# Editing a nanobody against a DUF6894 protein

The target is a small DUF6894 domain-containing protein from Sphingomonadales. Its site combines helical residues (Glu31, Tyr35, Ser38, Leu39, Asp42, Ile46), strand residues (Phe6, Thr8, Val20) and largely polar loops (Asp10, Gln14, Asp16 to Gly19, Glu43). Every structure and binding effect here is computed, not measured.

Target sequence: MTRYYFHTSDGSRQYDDVGVELADDAAARREAVRYIGSLLQDEPDIIENEHGLRVNVVDEAGRVKFAIAVTALDPRWDAAEE

Starting nanobody: QVQLVESGGGLVQPGGSLRLSCVDSRSIRSAIRMNWYRQAPGKERELVAALNPFGSAKYADSVKGRFTISRDNAKNTVYLQMRDLKPEDTAVYYCNLERVGSGGDGPWGQGTQVTVSS

Co-folded model of the target and the binder:
Amino acid sequence: MTRYYFHTSDGSRQYDDVGVELADDAAARREAVRYIGSLLQDEPDIIENEHGLRVNVVDEAGRVKFAIAVTALDPRWDAAEE
Amino acid sequence: QVQLVESGGGLVQPGGSLRLSCVDSRSIRSAIRMNWYRQAPGKERELVAALNPFGSAKYADSVKGRFTISRDNAKNTVYLQMRDLKPEDTAVYYCNLERVGSGGDGPWGQGTQVTVSS
């Protein structure tokens, strides 16, 4: 069992200071996928910005073990990069 | 405006128990952290318990072992089970749900009064 922290961001960093004990990295990845899925289901507008939604899975040593990013592409939002 | 309602407070004797409820009109599944705070007269609001979306909790030292935070996603409800209540637990209790992009503090509801008195 290892403690993992799930930091959620939409361009502004949201810090998880509670964490959760999970068996291994694979279990943590599954939980991150389930978590992002529930966010998208309940708040479909959460990705209506050019930064999208990101979850970083971090261990107690501060190492990022896994990350998920979900981005909506709207050419009007990306015009500054073109 | 947030449609968040706390309930379940009341007058109880020392050693007694209460269960507070917090109902939100929005799904609590989207909350990244669920909190209970309390504020006694003349004191600053303090964090009592926090729950993350994965079912893990942290507690203030003053309530550890006596209070339990939990949730029921189907009922859009967060609970605070309080046991072995003491006079120093007397306060108005508030819940607060943090969501992505909210900037931290949302609007606060009116809270629910807990009074522990012999």
């Amino acid at each position: 069992m290892t403690r993992y922290y799930f930091h959620t961001s939409d361009g502004s960093r949201q810090y998880d200071d509670v964490g959760v004990e999970l068996a291994d990295d694979a279990a943590a990845r599954r939980e991150a996928v389930r978590y992002i899925g529930s966010l998208l289901q309940d708040e479909p507008d959460i990705i209506e910005n050019e930064h999208g939604l990101r979850v970083n899975v971090v261990d107690e040593a501060g190492r990022v073990k896994f990350a998920i990013a979900v981005t909506a592409l709207d050419p009007r939002w990306d015009a500054a990069e073109e | 405006q947030v449609q968040l309602v706390e309930s379940g407070g009341g007058l109880v004797q020392p050693g007694g128990s209460l269960r507070l409820s917090c109902v939100d009109s929005r799904s609590i599944r989207s909350a990244i952290r669920m909190n209970w705070y309390r504020q006694a007269p003349g004191k600053e609001r303090e964090l009592v318990a926090a729950l993350n979306p994965f079912g893990s909790a942290k507690y203030a030292d003053s309530v550890k072992g006596r209070f339990t935070i939990s949730r029921d996603n189907a009922k859009n409800t967060v609970y605070l089970q309080m046991r072995d209540l003491k006079p120093e637990d007397t306060a108005v209790y508030y819940c607060n749900l943090e969501r992505v992009g909210s900037g931290g503090d949302g609007p606060w509801g009116q809270g629910t009064q807990v009074t522990v008195s012999s």

Numbering is sequential along each chain, not an antibody scheme. All edits are in the binder, and each mutant is built on and compared with the parent sequence, the best design so far.

## 1. p.Ile32Pro + p.Gly104Ser

Owing to p.Ile32Pro + p.Gly104Ser, the complex is predicted to strengthen. In CDR1, Pro32 lies against target Gln14 as isoleucine did, while CDR3 position 104 makes no lasting contact either way. The neighbours shift: binder Arg29 reaches target Ser38, and binder Ser30 trades target Glu43 for Tyr35 and Leu39, although binder Val100 loses target Leu53. Proline may preorganize the loop, but neither edit is isolated. Both enter the parent sequence.

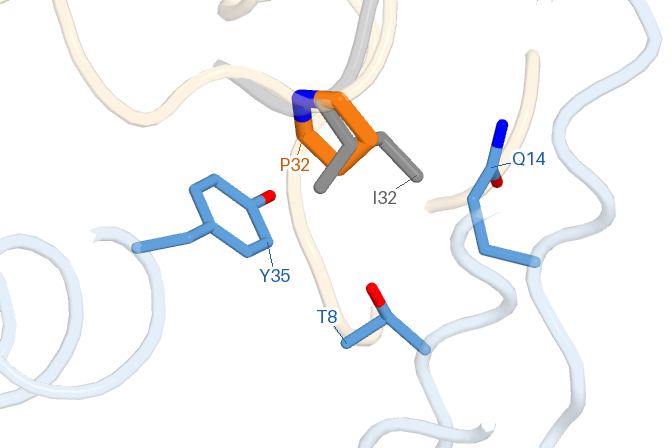
Position 32 in p.Ile32Pro, with the old side chain gray, the new one orange, and target Thr8, Gln14 and Tyr35 blue. Here and below, any dashes link polar atoms that lie close in one sampled model; the text counts only contacts that most of the models share.

## 2. p.Ser30Gly + p.Val100Ala

The p.Ser30Gly + p.Val100Ala mutant looks like a long step backward in the prediction, with no reliable docking. Binder Ser30 had hydrogen-bonded to target Tyr35 and Asp42, and Val100 had rested on target Thr8, Asp10, Leu39 and Ile46. Trimming valine probably leaves that patch underfilled, though either edit could contribute.

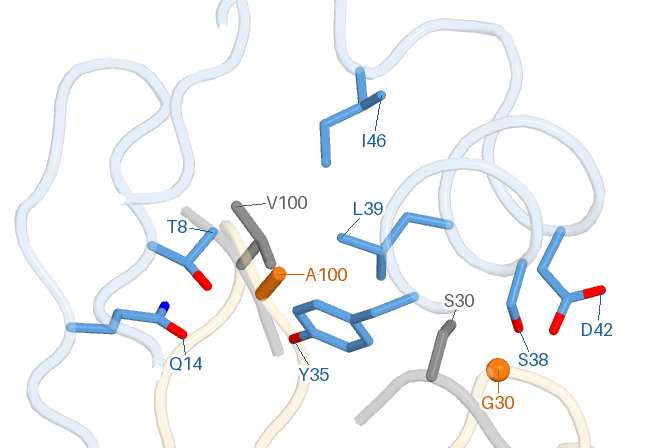
The edits p.Ser30Gly + p.Val100Ala near target Thr8, Tyr35, Leu39, Asp42 and Ile46.

## 3. p.Ser30Asp + p.Lys58Arg

The pair p.Ser30Asp + p.Lys58Arg yields a binder predicted to grip less firmly than the parent sequence. In CDR2, Arg58 keeps the salt bridge to target Asp17 and adds a backbone hydrogen bond. Asp30 bonds to target Ser38 but puts a negative charge beside Asp42, and binder Arg29 loses its packing there and its bond to target Gln41. Repulsion is the likelier cause.

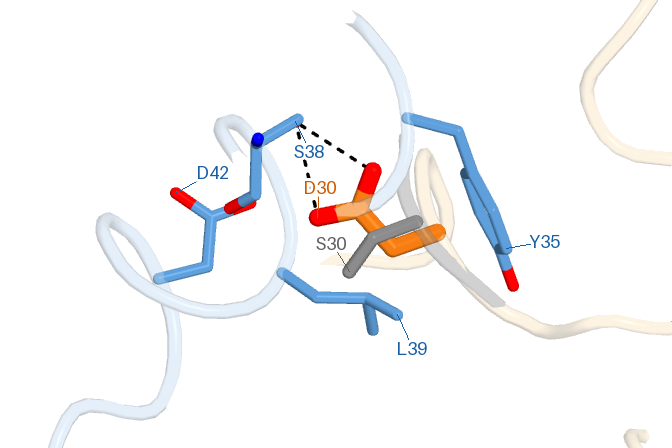
The edit p.Ser30Asp with target Tyr35, Ser38, Leu39 and Asp42.

## 4. p.Arg29Phe + p.Pro53Leu + p.Val100His

The binder bearing p.Arg29Phe + p.Pro53Leu + p.Val100His is expected to engage far less tightly, and finds no convincing placement. Phenylalanine cannot reproduce Arg29's salt bridge to target Asp42, leucine replaces a proline resting on target Tyr35, and histidine brings a polar ring to target Leu39 and Ile46. The three effects cannot be separated.

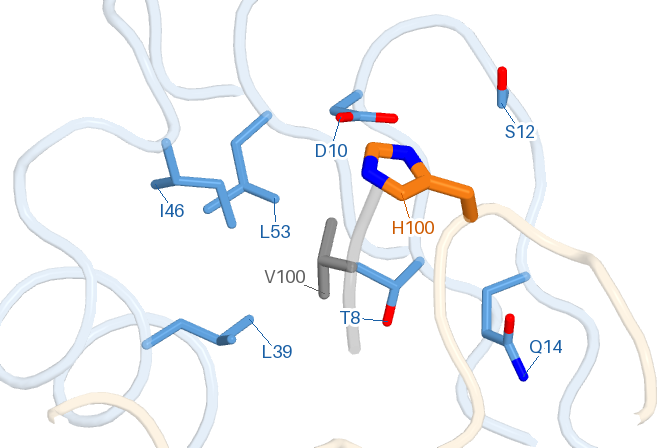
The edit p.Val100His, laid onto the parent's pose, near target Thr8, Asp10, Leu39 and Ile46.

## 5. p.Pro32Phe + p.Phe54Val + p.Ser56Arg

With p.Pro32Phe + p.Phe54Val + p.Ser56Arg, the modelled complex weakens sharply and its arrangement becomes uncertain. Binder Phe54 had spanned target Phe6, Val20 and Tyr35, probably too wide a reach for valine. Bulky residues also replace Pro32, beside target Gln14, and Ser56, which had bonded to the target's Gly19 backbone.

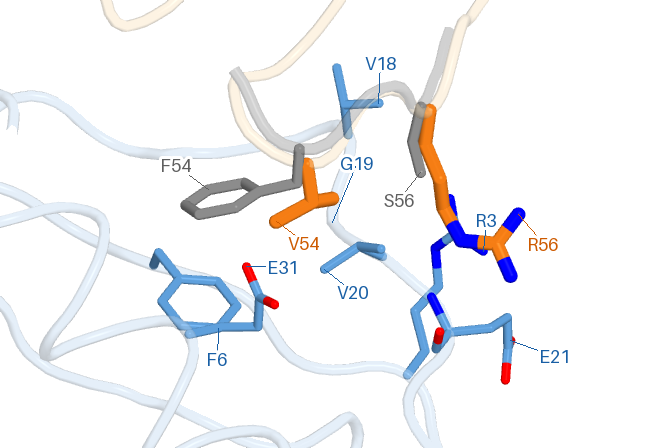
The edits p.Phe54Val + p.Ser56Arg, laid onto the parent's pose, near target Phe6, Gly19 and Val20.

## 6. p.Arg99Lys + p.Gly101Asn

The p.Arg99Lys + p.Gly101Asn mutant looks like a step backward in the model. CDR3's Arg99 had a salt bridge to target Glu43, whereas lysine makes only a backbone hydrogen bond with Gln14. Asn101 just grazes target Asp10, as glycine did. Charge alone may not replace arginine's reach and geometry.

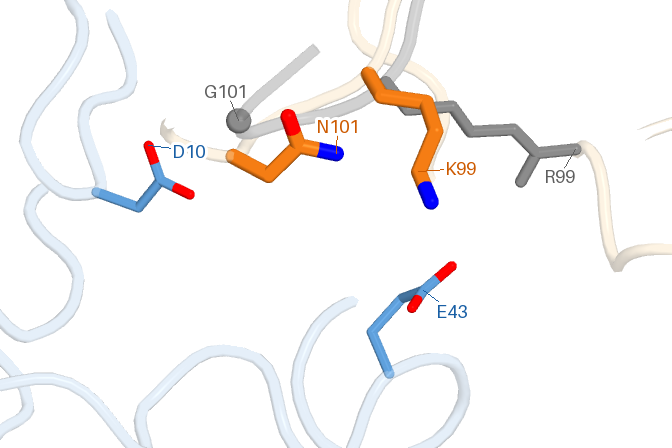
The edits p.Arg99Lys + p.Gly101Asn with target Asp10 and Glu43.

## 7. p.Ser30Gly + p.Pro53Phe + p.Gly101Ser

Combining p.Ser30Gly + p.Pro53Phe + p.Gly101Ser yields a binder predicted to grip far more firmly. Phe53 covers target Ser38 as well as Tyr35, and Ser101 makes backbone and side-chain hydrogen bonds to target Glu43. Gly30 gives up serine's contacts with target Tyr35 and Leu39 but bonds to Asp42 through the backbone.

Binder Arg29 also gains a backbone bond to Asp42 while shedding other helix contacts, Arg99 now pairs with that aspartate, and Pro32 reaches target Leu39. Broader aromatic packing and more donors around the acids plausibly cooperate, with no single edit proven responsible. All three join the parent sequence.

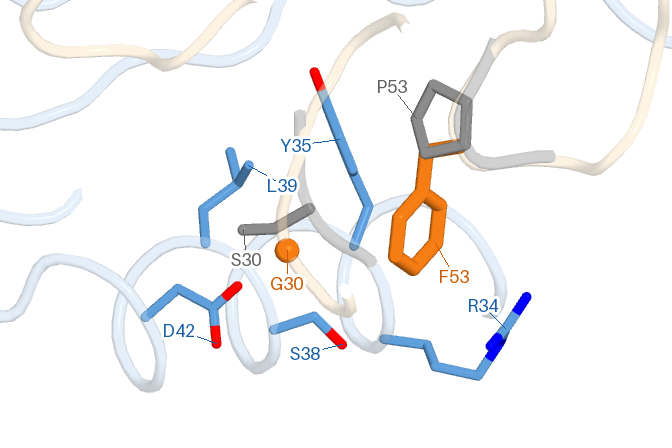
The edits p.Ser30Gly + p.Pro53Phe with target Tyr35, Ser38, Leu39 and Asp42.

## 8. p.Gly30Lys + p.Glu98Phe

The binder bearing p.Gly30Lys + p.Glu98Phe is predicted to engage much less tightly. Lys30 leans on target Gln41 and Asp42 without forming a salt bridge, and the hydrogen bonds from binder positions 27, 29 and 30 to Asp42 disappear. In CDR3, Phe98 merely rests on target Gln14, where glutamate had hydrogen-bonded. Both sites appear to exchange specific polar bonds for bulk.

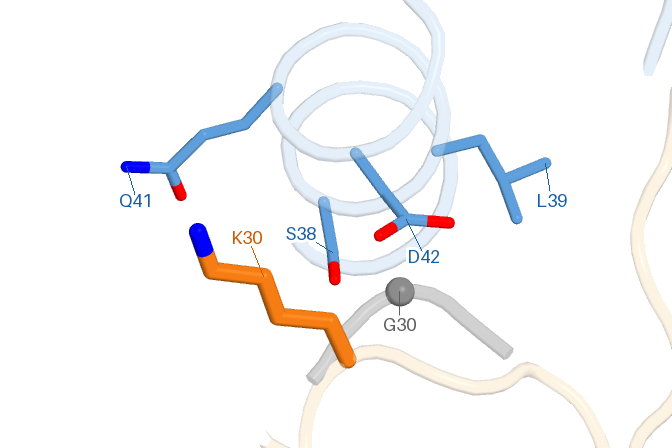
The edit p.Gly30Lys near target Gln41 and Asp42.

## 9. p.Asn52Ile + p.Phe53Trp

Owing to p.Asn52Ile + p.Phe53Trp, the computed complex weakens greatly and has no dependable geometry. Binder Asn52 had touched target Val18 and hydrogen-bonded to Asp16 and the Gly19 backbone, bonds an isoleucine side chain cannot make. Tryptophan may also be too large against target Tyr35 and Ser38.

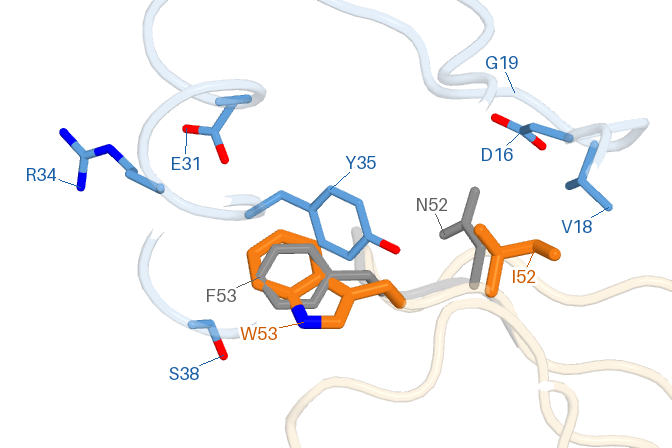
The edits p.Asn52Ile + p.Phe53Trp near target Asp16, Gly19, Tyr35 and Ser38.

## 10. p.Asn52Leu + p.Arg99Ser

The p.Asn52Leu + p.Arg99Ser mutant looks like a major setback, with no trustworthy complex predicted. Leucine is close to asparagine in size but lacks its amide, and serine cannot supply Arg99's salt bridge to target Asp42. Both hydrophobic replacements at 52 suggest the amide matters, though each comes with another edit.

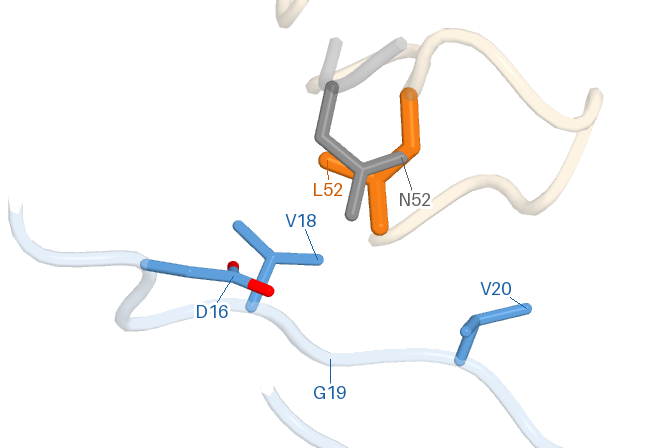
The edit p.Asn52Leu with target Asp16, Val18 and Gly19.

## 11. p.Ser27Thr + p.Phe54Thr

Introducing p.Ser27Thr + p.Phe54Thr yields a binder expected to grip far less firmly. CDR1's Thr27 preserves the hydrogen bond to target Asp42. Thr54 still meets target Val20 and Glu31 but loses Phe6 and Tyr35, and binder Phe53 gains Phe6 at the expense of target Ser38. The missing ring is the natural suspect.

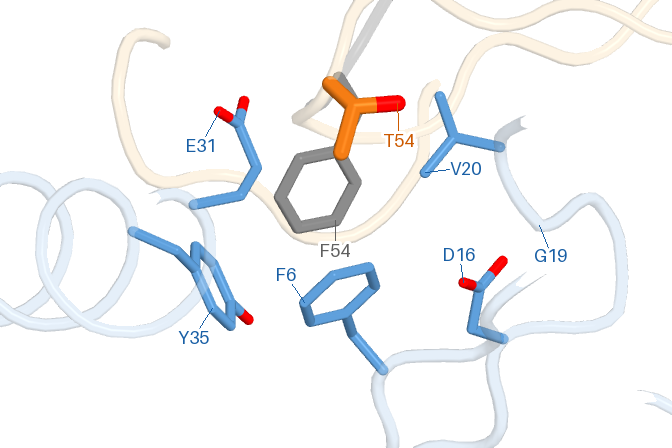
The edit p.Phe54Thr among target Phe6, Val20, Glu31 and Tyr35.

## 12. p.Phe54Arg + p.Lys58Ile

The binder bearing p.Phe54Arg + p.Lys58Ile engages far less tightly in the model. Arg54 gains a salt bridge to target Glu31 but, like threonine, loses Phe6 and Tyr35. Ile58 keeps target Val18 and forfeits the bridge to Asp17. The new ion pair apparently cannot pay for both losses.

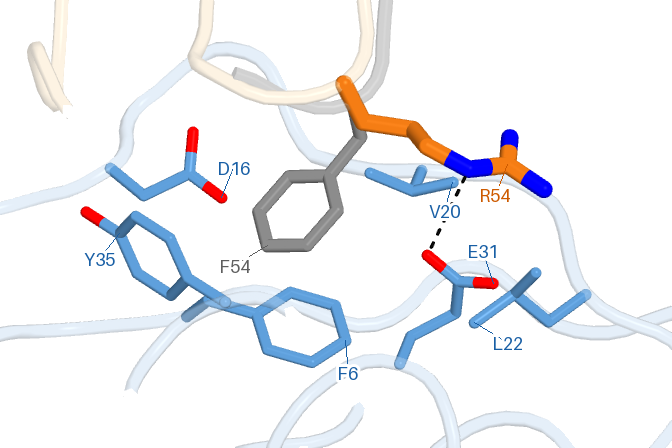
The edit p.Phe54Arg among target Phe6, Val20, Glu31 and Tyr35.

## 13. p.Ala57Thr + p.Val100Ala

With p.Ala57Thr + p.Val100Ala, the complex is predicted to weaken. CDR2 position 57 only brushes target Val18 in either form. Ala100 retains target Leu39 and the backbone bond to Glu43 but no longer reaches Thr8, Asp10 or Ile46. This suggests valine's packing, rather than the since-adopted Gly30, also explains much of mutant 2.

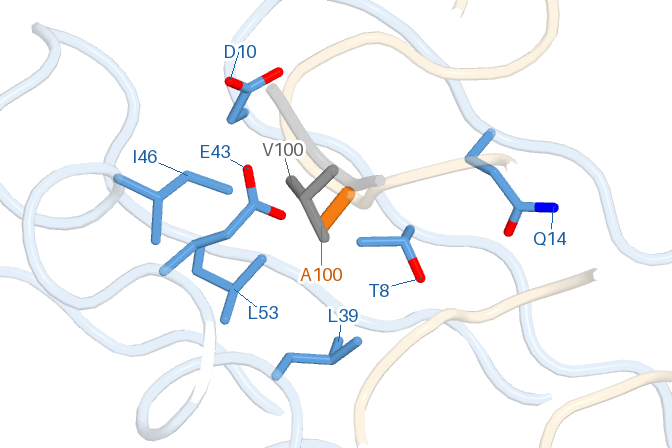
The edit p.Val100Ala near target Thr8, Asp10, Leu39 and Ile46.

## 14. p.Gly30Leu + p.Lys58Arg + p.Gly103Ser

The p.Gly30Leu + p.Lys58Arg + p.Gly103Ser mutant looks much poorer in the prediction, which cannot place it confidently. Arginine at 58 has already proved able to pair with target Asp17, and CDR3's Gly103 hardly met target Gln14. Suspicion falls on Leu30, which may crowd the backbone's approach to target Asp42.

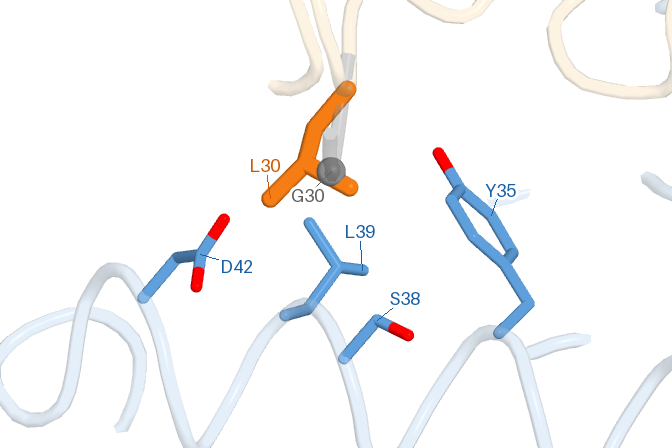
The edit p.Gly30Leu near target Ser38, Leu39 and Asp42.

## 15. p.Pro32Ser + p.Arg33Lys + p.Ser56Asn

The set p.Pro32Ser + p.Arg33Lys + p.Ser56Asn yields a binder with a far weaker predicted grip and no settled orientation. Each edit alters a working contact: Pro32 with target Gln14 and Leu39, Arg33's salt bridge to Asp17, and Ser56's bond to the Gly19 backbone. Which matters most is unresolved.

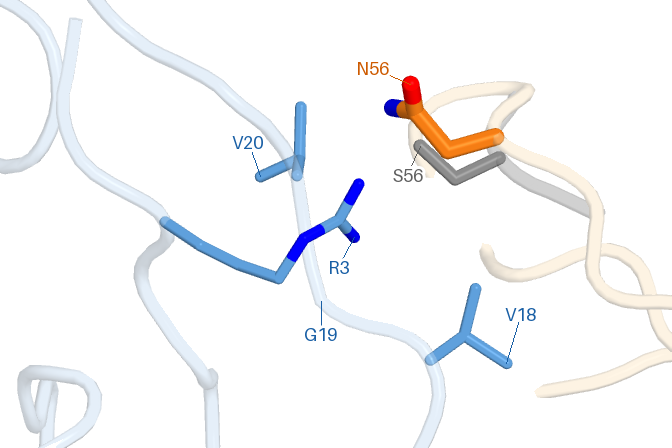
The edit p.Ser56Asn with target Val18, Gly19 and Val20.

## 16. p.Ser27Pro + p.Ala57Ser + p.Gly103Ala

The binder bearing p.Ser27Pro + p.Ala57Ser + p.Gly103Ala is expected to engage less tightly. Positions 57 and 103 remain peripheral. Pro27, with neither a hydroxyl nor a backbone NH, loses the hydrogen bond to target Asp42, the most plausible cost.

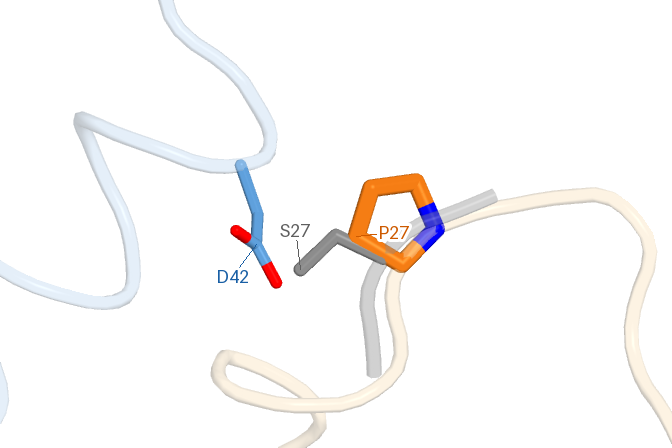
The edit p.Ser27Pro beside target Asp42.

## The resulting design

The best design is mutant 7, carrying p.Ser30Gly + p.Ile32Pro + p.Pro53Phe + p.Gly101Ser + p.Gly104Ser. It is predicted to bind far better than the start, with a confidently modelled interface.

Final nanobody: QVQLVESGGGLVQPGGSLRLSCVDSRSIRGAPRMNWYRQAPGKERELVAALNFFGSAKYADSVKGRFTISRDNAKNTVYLQMRDLKPEDTAVYYCNLERVSSGSDGPWGQGTQVTVSS

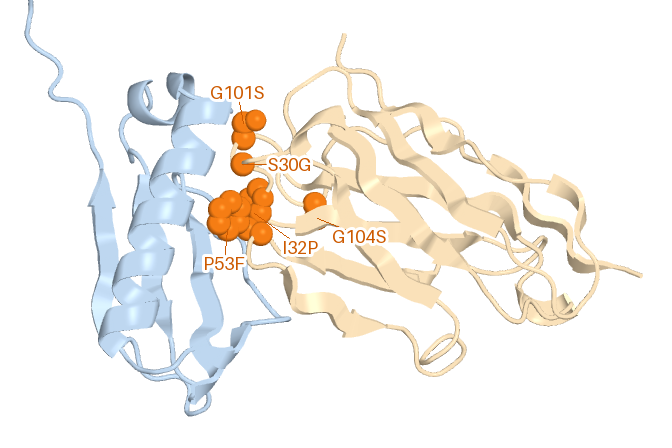
The final complex, with the target pale blue, the binder pale orange and side chains that differ from the start as orange spheres.

## What this target wants

Although edits always come in groups, the predictions consistently favor well-fitted hydrophobic side chains alongside polar partners for the target's acids. In the binder, that means phenylalanine at 54 across target Phe6, Val20 and Tyr35, another at 53 on the helix, valine at 100 against target Leu39 and Ile46, and proline at 32 beside target Gln14.

Target Asp42 is best served by a hydroxyl at binder 27, backbone bonds from Arg29 and Gly30, and the charge of Arg99, while binder Ser101 suits target Glu43. Along the target's Asp16 to Gly19 stretch, the models favor binder Asn52 and Ser56 for hydrogen bonds, and Arg33 and Lys58 for salt bridges.

They disfavor bulk or negative charge at binder 30, loss of the ring at 54, a smaller side chain at 100, and hydrophobic replacements for the polar contacts at 52, 58 and 98.